# Nanobody designs against bacterial 5-hydroxyisourate hydrolase

A tyrosine in the C-terminal loop of bacterial 5-hydroxyisourate hydrolase marked the site, lying against CDR1 of the starting nanobody while CDR3 reached across nearby histidines and leucines. Every structure and binding outcome here came from prediction, and nothing was measured.

Target sequence: MGKLTTHVLDTANGKPGTNIIISLYQRTDSGSTLIKSTTTNHDGRTDEPLLEGQSLTAGKYELVFETAQYFRAIGVEVDEIPFLDDVVIRFGLNNTEQHYHVPLLVSPYSFSTYRGS

Starting nanobody: QVQLVESGGGVVQPGRSLRLSCAASGFTYRTLGDGWYRQAPGKQRELVASIFTLSGTIYYADSVKGRFTISRDNSKNTMYLQMNSLKPEDTAVYYCAKVIAPSEDDMEMVWGQGTQVTVSS

A model of the two together, with the target as the first chain:
Amino acid sequence: MGKLTTHVLDTANGKPGTNIIISLYQRTDSGSTLIKSTTTNHDGRTDEPLLEGQSLTAGKYELVFETAQYFRAIGVEVDEIPFLDDVVIRFGLNNTEQHYHVPLLVSPYSFSTYRGS
Amino acid sequence: QVQLVESGGGVVQPGRSLRLSCAASGFTYRTLGDGWYRQAPGKQRELVASIFTLSGTIYYADSVKGRFTISRDNSKNTMYLQMNSLKPEDTAVYYCAKVIAPSEDDMEMVWGQGTQVTVSS
Repeated sequence: MGKLTTHVLDTANGKPGTNIIISLYQRTDSGSTLIKSTTTNHDGRTDEPLLEGQSLTAGKYELVFETAQYFRAIGVEVDEIPFLDDVVIRFGLNNTEQHYHVPLLVSPYSFSTYRGS
Repeated sequence: QVQLVESGGGVVQPGRSLRLSCAASGFTYRTLGDGWYRQAPGKQRELVASIFTLSGTIYYADSVKGRFTISRDNSKNTMYLQMNSLKPEDTAVYYCAKVIAPSEDDMEMVWGQGTQVTVSS
């Protein structure tokens, strides 16, 4: 059974990125269509996979992480117009039987992602 | 599993240098990044310097830019922090950390025990 998962680590503070709003979109010729919006839990994960089973379809996708809101909420000083605002990752899914893990390592000044699985 | 051991801390005068080492041992999972953090008395832990493994990107906190240098010797599985022109405000316990991926859906931080650096005039 295939699934799409994510995990957020706050590298500025060395801890999981908790209560970060994540939105998953499917990209189409006419734009992006929202599939799901959720938040990260205590461990910086989502309680359920972003996609699993029949909802995991091949296509182009986009994850939006509301990271500036997170850093403000935990008391990190950011400018009125933050350097990194939302972090957006665009990626593709091909094999619907595969486990796709798309994590985020993030600070107010940089981020990194990779395919975990 | 993975254990991190810092060394090289001590008491020095302002303007002097220290080199911290972080040796990793045990089973090595895929490493995503390496970093040095510090915590001064009564303050929250802060990131001092880091290296992201895939991009090779290096970050330094503004307070240490130009004075501190992070480096890695992969053959010895050891990370270093060269600290030059030390100031009293650099006084803290310094921790090394690794971000590892022990499984397909897992990402975690591994921490060392910390080494004390004291800069006093």

Numbering ran sequentially along each chain, without an antibody scheme. All edits were made to the nanobody, and each design was built on and compared with the best so far, called the reference.

1. The first design carried threonine in place of Ser55 in CDR2 and, in CDR3, proline in place of Ala101 and aspartate in place of Glu104. Ser55 had no lasting contact, Ala101 grazed target Tyr114, and Glu104 hydrogen-bonded to target His99 and touched Ser117. The design underperformed the reference in silico. No reliable binding arrangement was predicted, and the loss could not be assigned to any one edit.

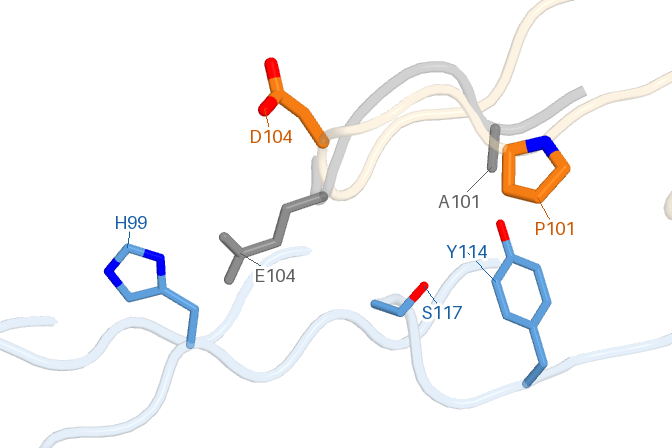
Aspartate in place of Glu104 and proline in place of Ala101, with old side chains gray, new ones orange, and target His99, Tyr114 and Ser117 blue. In every panel, a dashed line is a polar contact in that particular model; only those that persist from model to model count as bonds in the text.

2. Glutamate was put in place of Met107, a CDR3 residue nestled against target His7, Leu9, Pro103 and Leu105. In silico, this design underperformed by a wide margin. It could not be placed confidently on the target, suggesting that this interface could not absorb the exchange of methionine's packing for a charge.

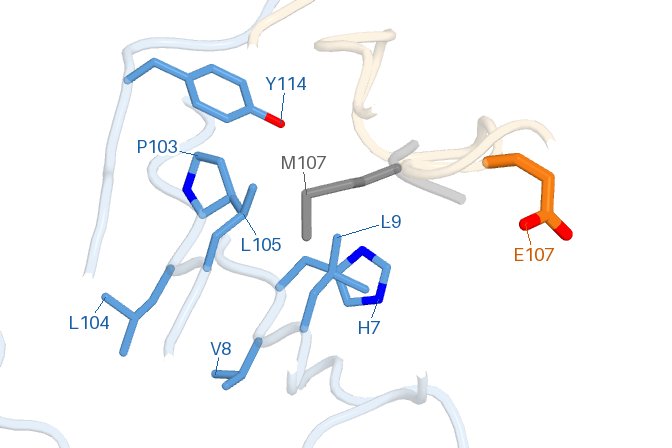
Glutamate in place of Met107, with target His7, Leu9, Pro103 and Leu105.

3. In CDR2, methionine went in place of Tyr59, which rested against target Tyr109. The computed result was level with the reference. Methionine touched target Tyr109 and Ser110, while binder Arg30 lost contact with target Tyr114. The edit was not kept.

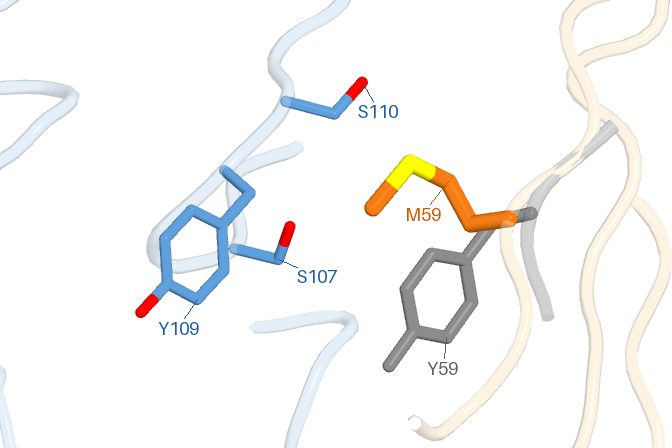
Methionine in place of Tyr59, beside target Ser107, Tyr109 and Ser110.

4. This design had arginine in place of Phe52, whose CDR2 ring lay on target Leu105 and Ser112. It underperformed in silico. The modelled complex was uncertain, but a charged side chain was plausibly a poor substitute for a ring covering leucine.

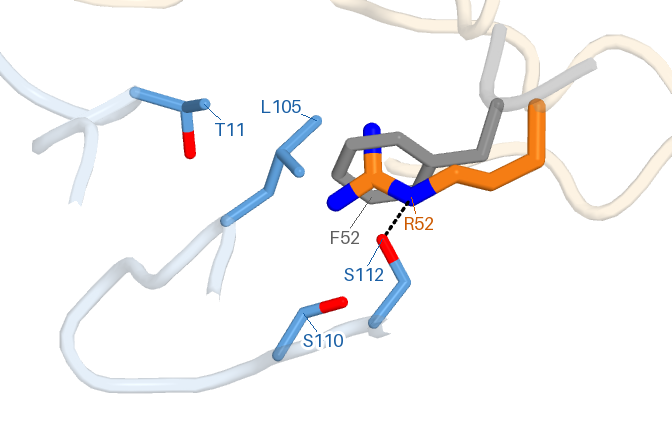
Arginine in place of Phe52, with target Thr11, Leu105, Ser110 and Ser112.

5. Asparagine was tried in place of Met109, which contacted target Leu9 and Gly14 from CDR3. The design heavily underperformed the reference in silico. No dependable placement emerged; the shorter, polar side chain probably covered this patch less well.

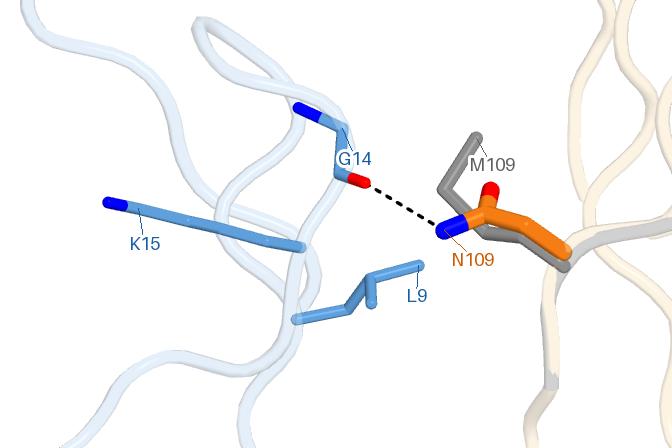
Asparagine in place of Met109, near target Leu9, Gly14 and Lys15.

6. Phenylalanine went in place of Met107, the CDR3 contact with target His7, Leu9, Pro103 and Leu105. In silico it underperformed. The binding geometry was unresolved, though a rigid ring may have fitted poorly where a flexible chain had lain.

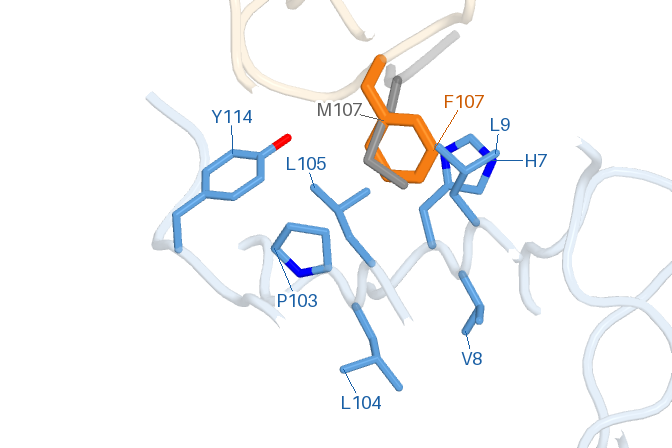
Phenylalanine in place of Met107, among target His7, Leu9, Pro103 and Leu105.

7. CDR1 received phenylalanine in place of Gly33, which had no persistent contact with the target. This design outperformed the reference in silico and replaced it. The ring settled against target Thr11, apparently filling space that glycine had left empty, although binder Met109 lost touch with target Leu9.

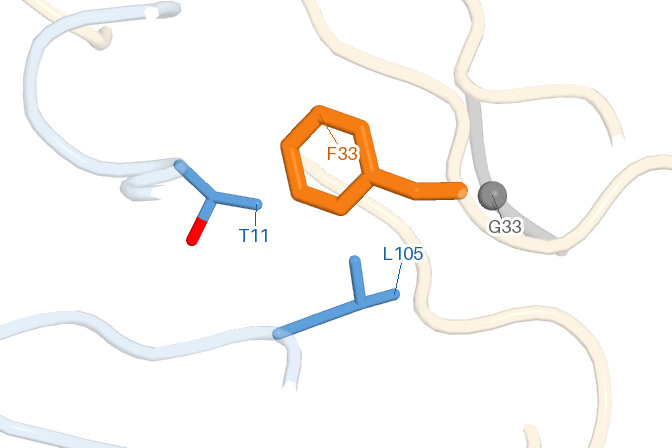
Phenylalanine in place of Gly33, with target Thr11 and Leu105.

8. Three CDR3 edits came together: tryptophan in place of Asp106, tyrosine in place of Met107 and threonine in place of Met109. Asp106 formed a salt bridge with target Arg45, and Met109 touched target Gly14. Met107 lay against target His7, Leu9, Pro103 and Leu105, its backbone hydrogen-bonded to that histidine. The combination underperformed severely in silico. It gave no trustworthy complex, and lost charge pairing or altered packing could each have contributed.

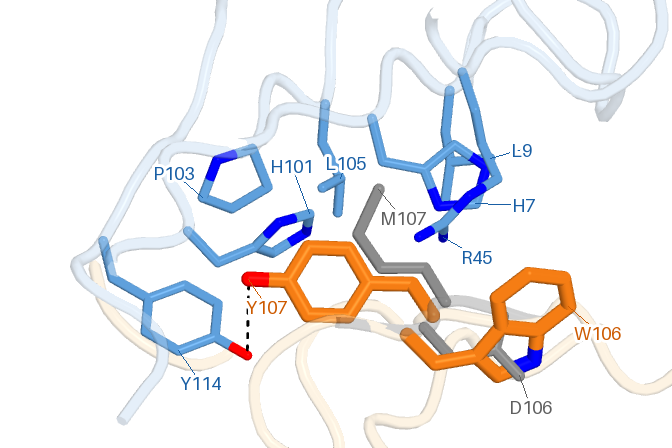
Tyrosine in place of Met107 and tryptophan in place of Asp106, with target His7, Leu9, Arg45 and Tyr114.

9. Phenylalanine was put in place of Met109 in CDR3, which by then touched only target Gly14. In silico, the design outperformed by a wide margin and became the reference. The ring spanned target Leu9, Thr11, Gly14 and Lys15. A broad, flat side chain probably suited the surface around a glycine, where the backbone lay open.

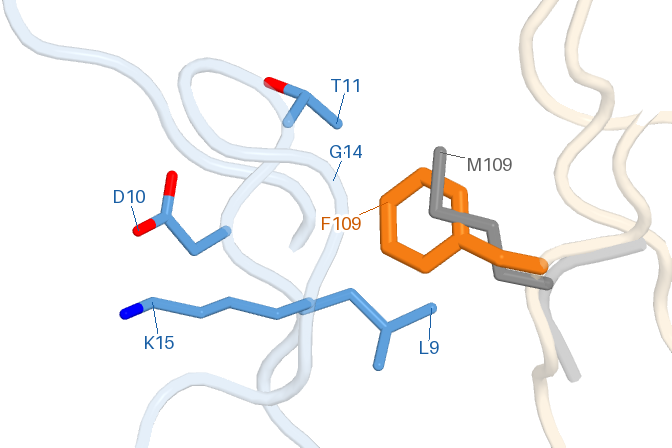
Phenylalanine in place of Met109, with target Leu9, Thr11, Gly14 and Lys15.

10. Valine went in place of Leu32, a CDR1 residue leaning on target Tyr114. The design roughly matched the reference in silico and was not adopted. Valine kept the contact, and binder Met107 also reached target Tyr114, so the smaller side chain seemed sufficient.

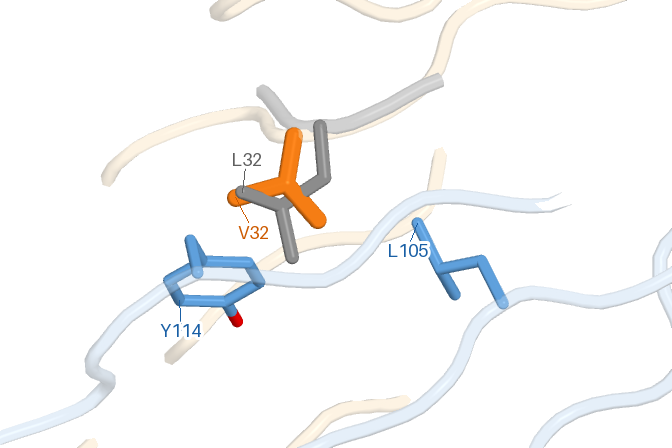
Valine in place of Leu32, beside target Leu105 and Tyr114.

11. This design carried phenylalanine in place of Tyr59 in CDR2, which only brushed target Tyr109 in the reference. Computed performance hardly moved, and the reference stood. Phenylalanine rested on the same target residue, suggesting that the binder's hydroxyl had added little.

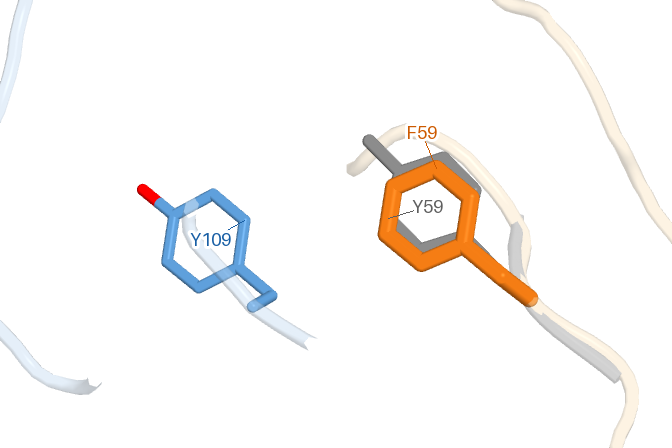
Phenylalanine in place of Tyr59, beside target Tyr109.

12. Valine in place of Leu32 in CDR1 was combined with aspartate in place of Glu104 and glutamate in place of Met107 in CDR3. Leu32 touched target Tyr114 and Glu104 touched target Ser117, while Met107 retained its backbone hydrogen bond to target His7 and its packing against His7, Leu9, Pro103 and Leu105. The design outperformed in silico, and all three edits entered the reference. Val32 and Asp104 kept their predecessors' contacts. Glu107 hydrogen-bonded to target His7, His101 and Tyr114 and lay against Leu9, Pro103 and Tyr114. These polar partners plausibly suited a carboxylate, but its contribution was not isolated. The same glutamate had greatly underperformed in design 2, so its effect apparently depended on the accompanying edits or on the phenylalanines added since.

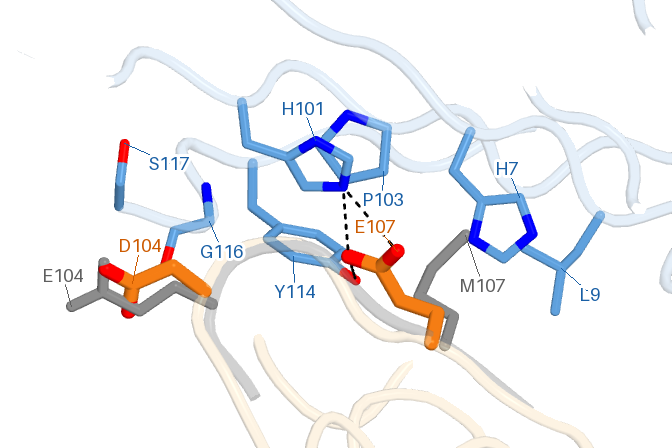
Glutamate in place of Met107 and aspartate in place of Glu104, with target His7, His101, Tyr114 and Ser117.

13. In CDR2, valine was tried in place of Leu54, another neighbour of target Tyr114. The two designs performed about equally in silico, and leucine stayed. Valine preserved the contact, which evidently did not need the longer side chain.

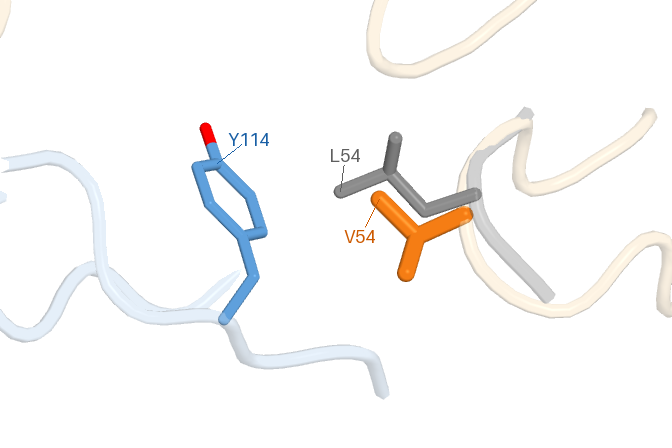
Valine in place of Leu54, next to target Tyr114.

14. Tyrosine went in place of Glu107, the CDR3 residue that hydrogen-bonded to target His7, His101 and Tyr114 and touched Leu9 and Pro103. The design underperformed greatly in silico. Tyrosine contacted the same residues, bonding to target Tyr114 and, through its own backbone, to His7. However, the bond to target His101 disappeared, as did that between the backbone of binder Asp105 and target Arg45. The bulky, neutral ring may have disturbed the loop's polar contacts.

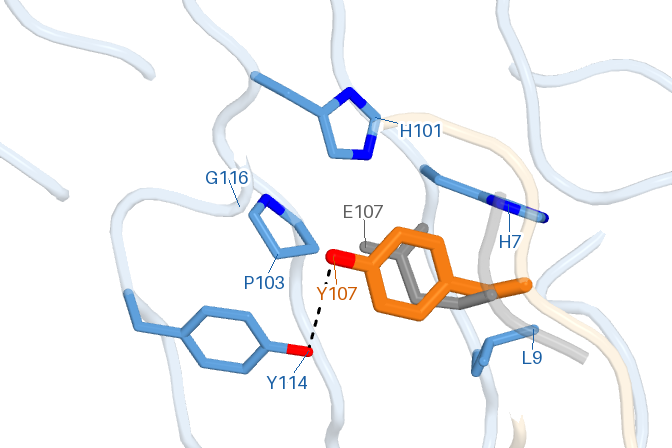
Tyrosine in place of Glu107, among target His7, Leu9, His101 and Tyr114.

15. This design combined leucine in place of Phe52 in CDR2 with glutamate in place of Asp104 and arginine in place of Phe109 in CDR3. Phe52 covered target Leu105, Ser110, Phe111 and Ser112; Asp104 touched target Ser117; and Phe109 covered target Leu9, Thr11, Gly14 and Lys15. In silico, the set underperformed. Leu52 reached only target Ser112, and Glu104 still met target Ser117. Arg109 hydrogen-bonded to the target backbone at Asp10, Gly14 and Lys15 but left Leu9 and Thr11. Reduced packing at either former ring position may have outweighed the new bonds.

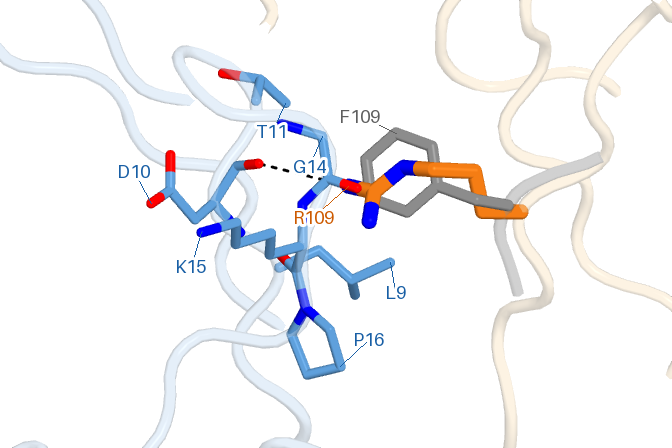
Arginine in place of Phe109, with target Leu9, Asp10, Thr11, Gly14 and Lys15.

16. CDR1 received tyrosine in place of Phe33, which sat against target Thr11 and Leu105. The computed outcome was essentially unchanged, and phenylalanine was retained. Tyrosine made the same contacts, so the ring seemed to matter more than the hydroxyl.

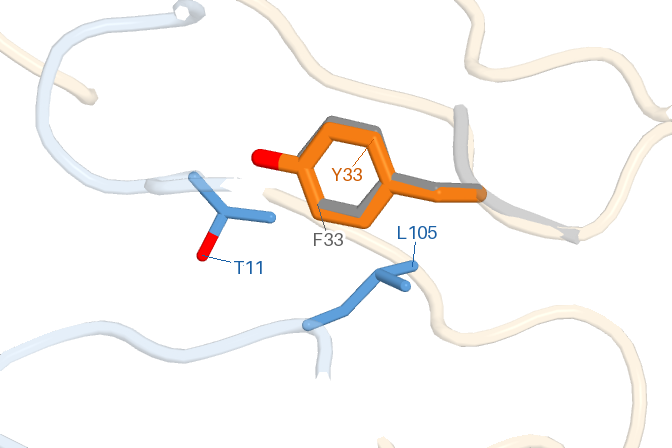
Tyrosine in place of Phe33, with target Thr11 and Leu105.

17. Aspartate was put in place of Phe109, the CDR3 ring over target Leu9, Thr11, Gly14 and Lys15. This design underperformed the reference sharply in silico. Its position on the target could not be predicted with confidence. A short, charged side chain probably could not replace the ring's nonpolar surface, even with target Lys15 nearby.

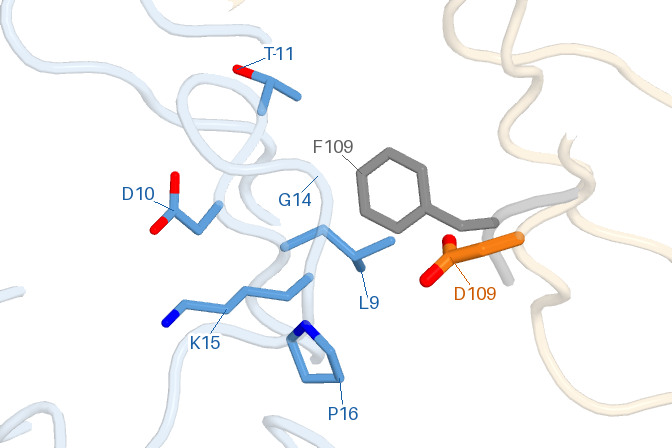
Aspartate in place of Phe109, overlaid on the reference's pose, with target Leu9, Thr11, Gly14 and Lys15.

The best overall was design 12: QVQLVESGGGVVQPGRSLRLSCAASGFTYRTVFDGWYRQAPGKQRELVASIFTLSGTIYYADSVKGRFTISRDNSKNTMYLQMNSLKPEDTAVYYCAKVIAPSDDDEEFVWGQGTQVTVSS

It far outperformed the starting nanobody in silico, and its interface was predicted with confidence. It carried valine in place of Leu32, phenylalanine in place of Gly33, aspartate in place of Glu104, glutamate in place of Met107 and phenylalanine in place of Met109.

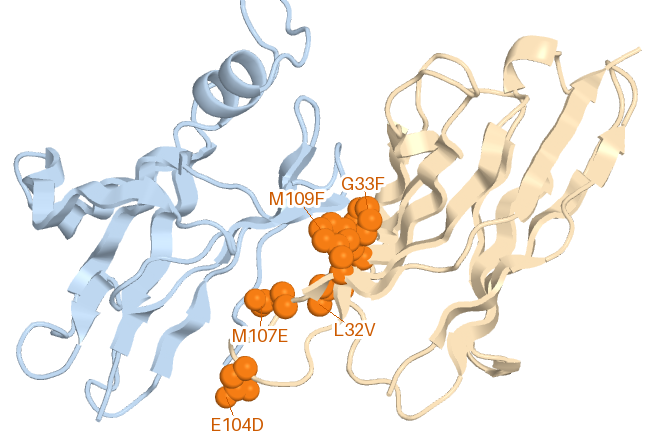
The final complex, with the target pale blue, the binder pale orange and side chains that differ from the start as orange spheres.

The predictions favored aromatic side chains at binder position 109, across target Leu9, Thr11, Gly14 and Lys15; at 33, against target Thr11 and Leu105; and at 52, over target Leu105 and Ser110 to Ser112. With those rings present, and alongside binder Val32 and Asp104, they favored glutamate at 107 facing target His7, His101 and Tyr114. Binder Asp105 and Asp106 held target Arg45, and framework Tyr37, Leu47 and Trp111 met the target stretch from Thr11 to Gly14, though none was edited alone. Leucine and valine served about equally at binder positions 32 and 54, and position 59 tolerated methionine or phenylalanine. The predictions argued against short polar or charged side chains at 109, rings at 107, arginine at 52, and glutamate at 107 in an otherwise unedited interface.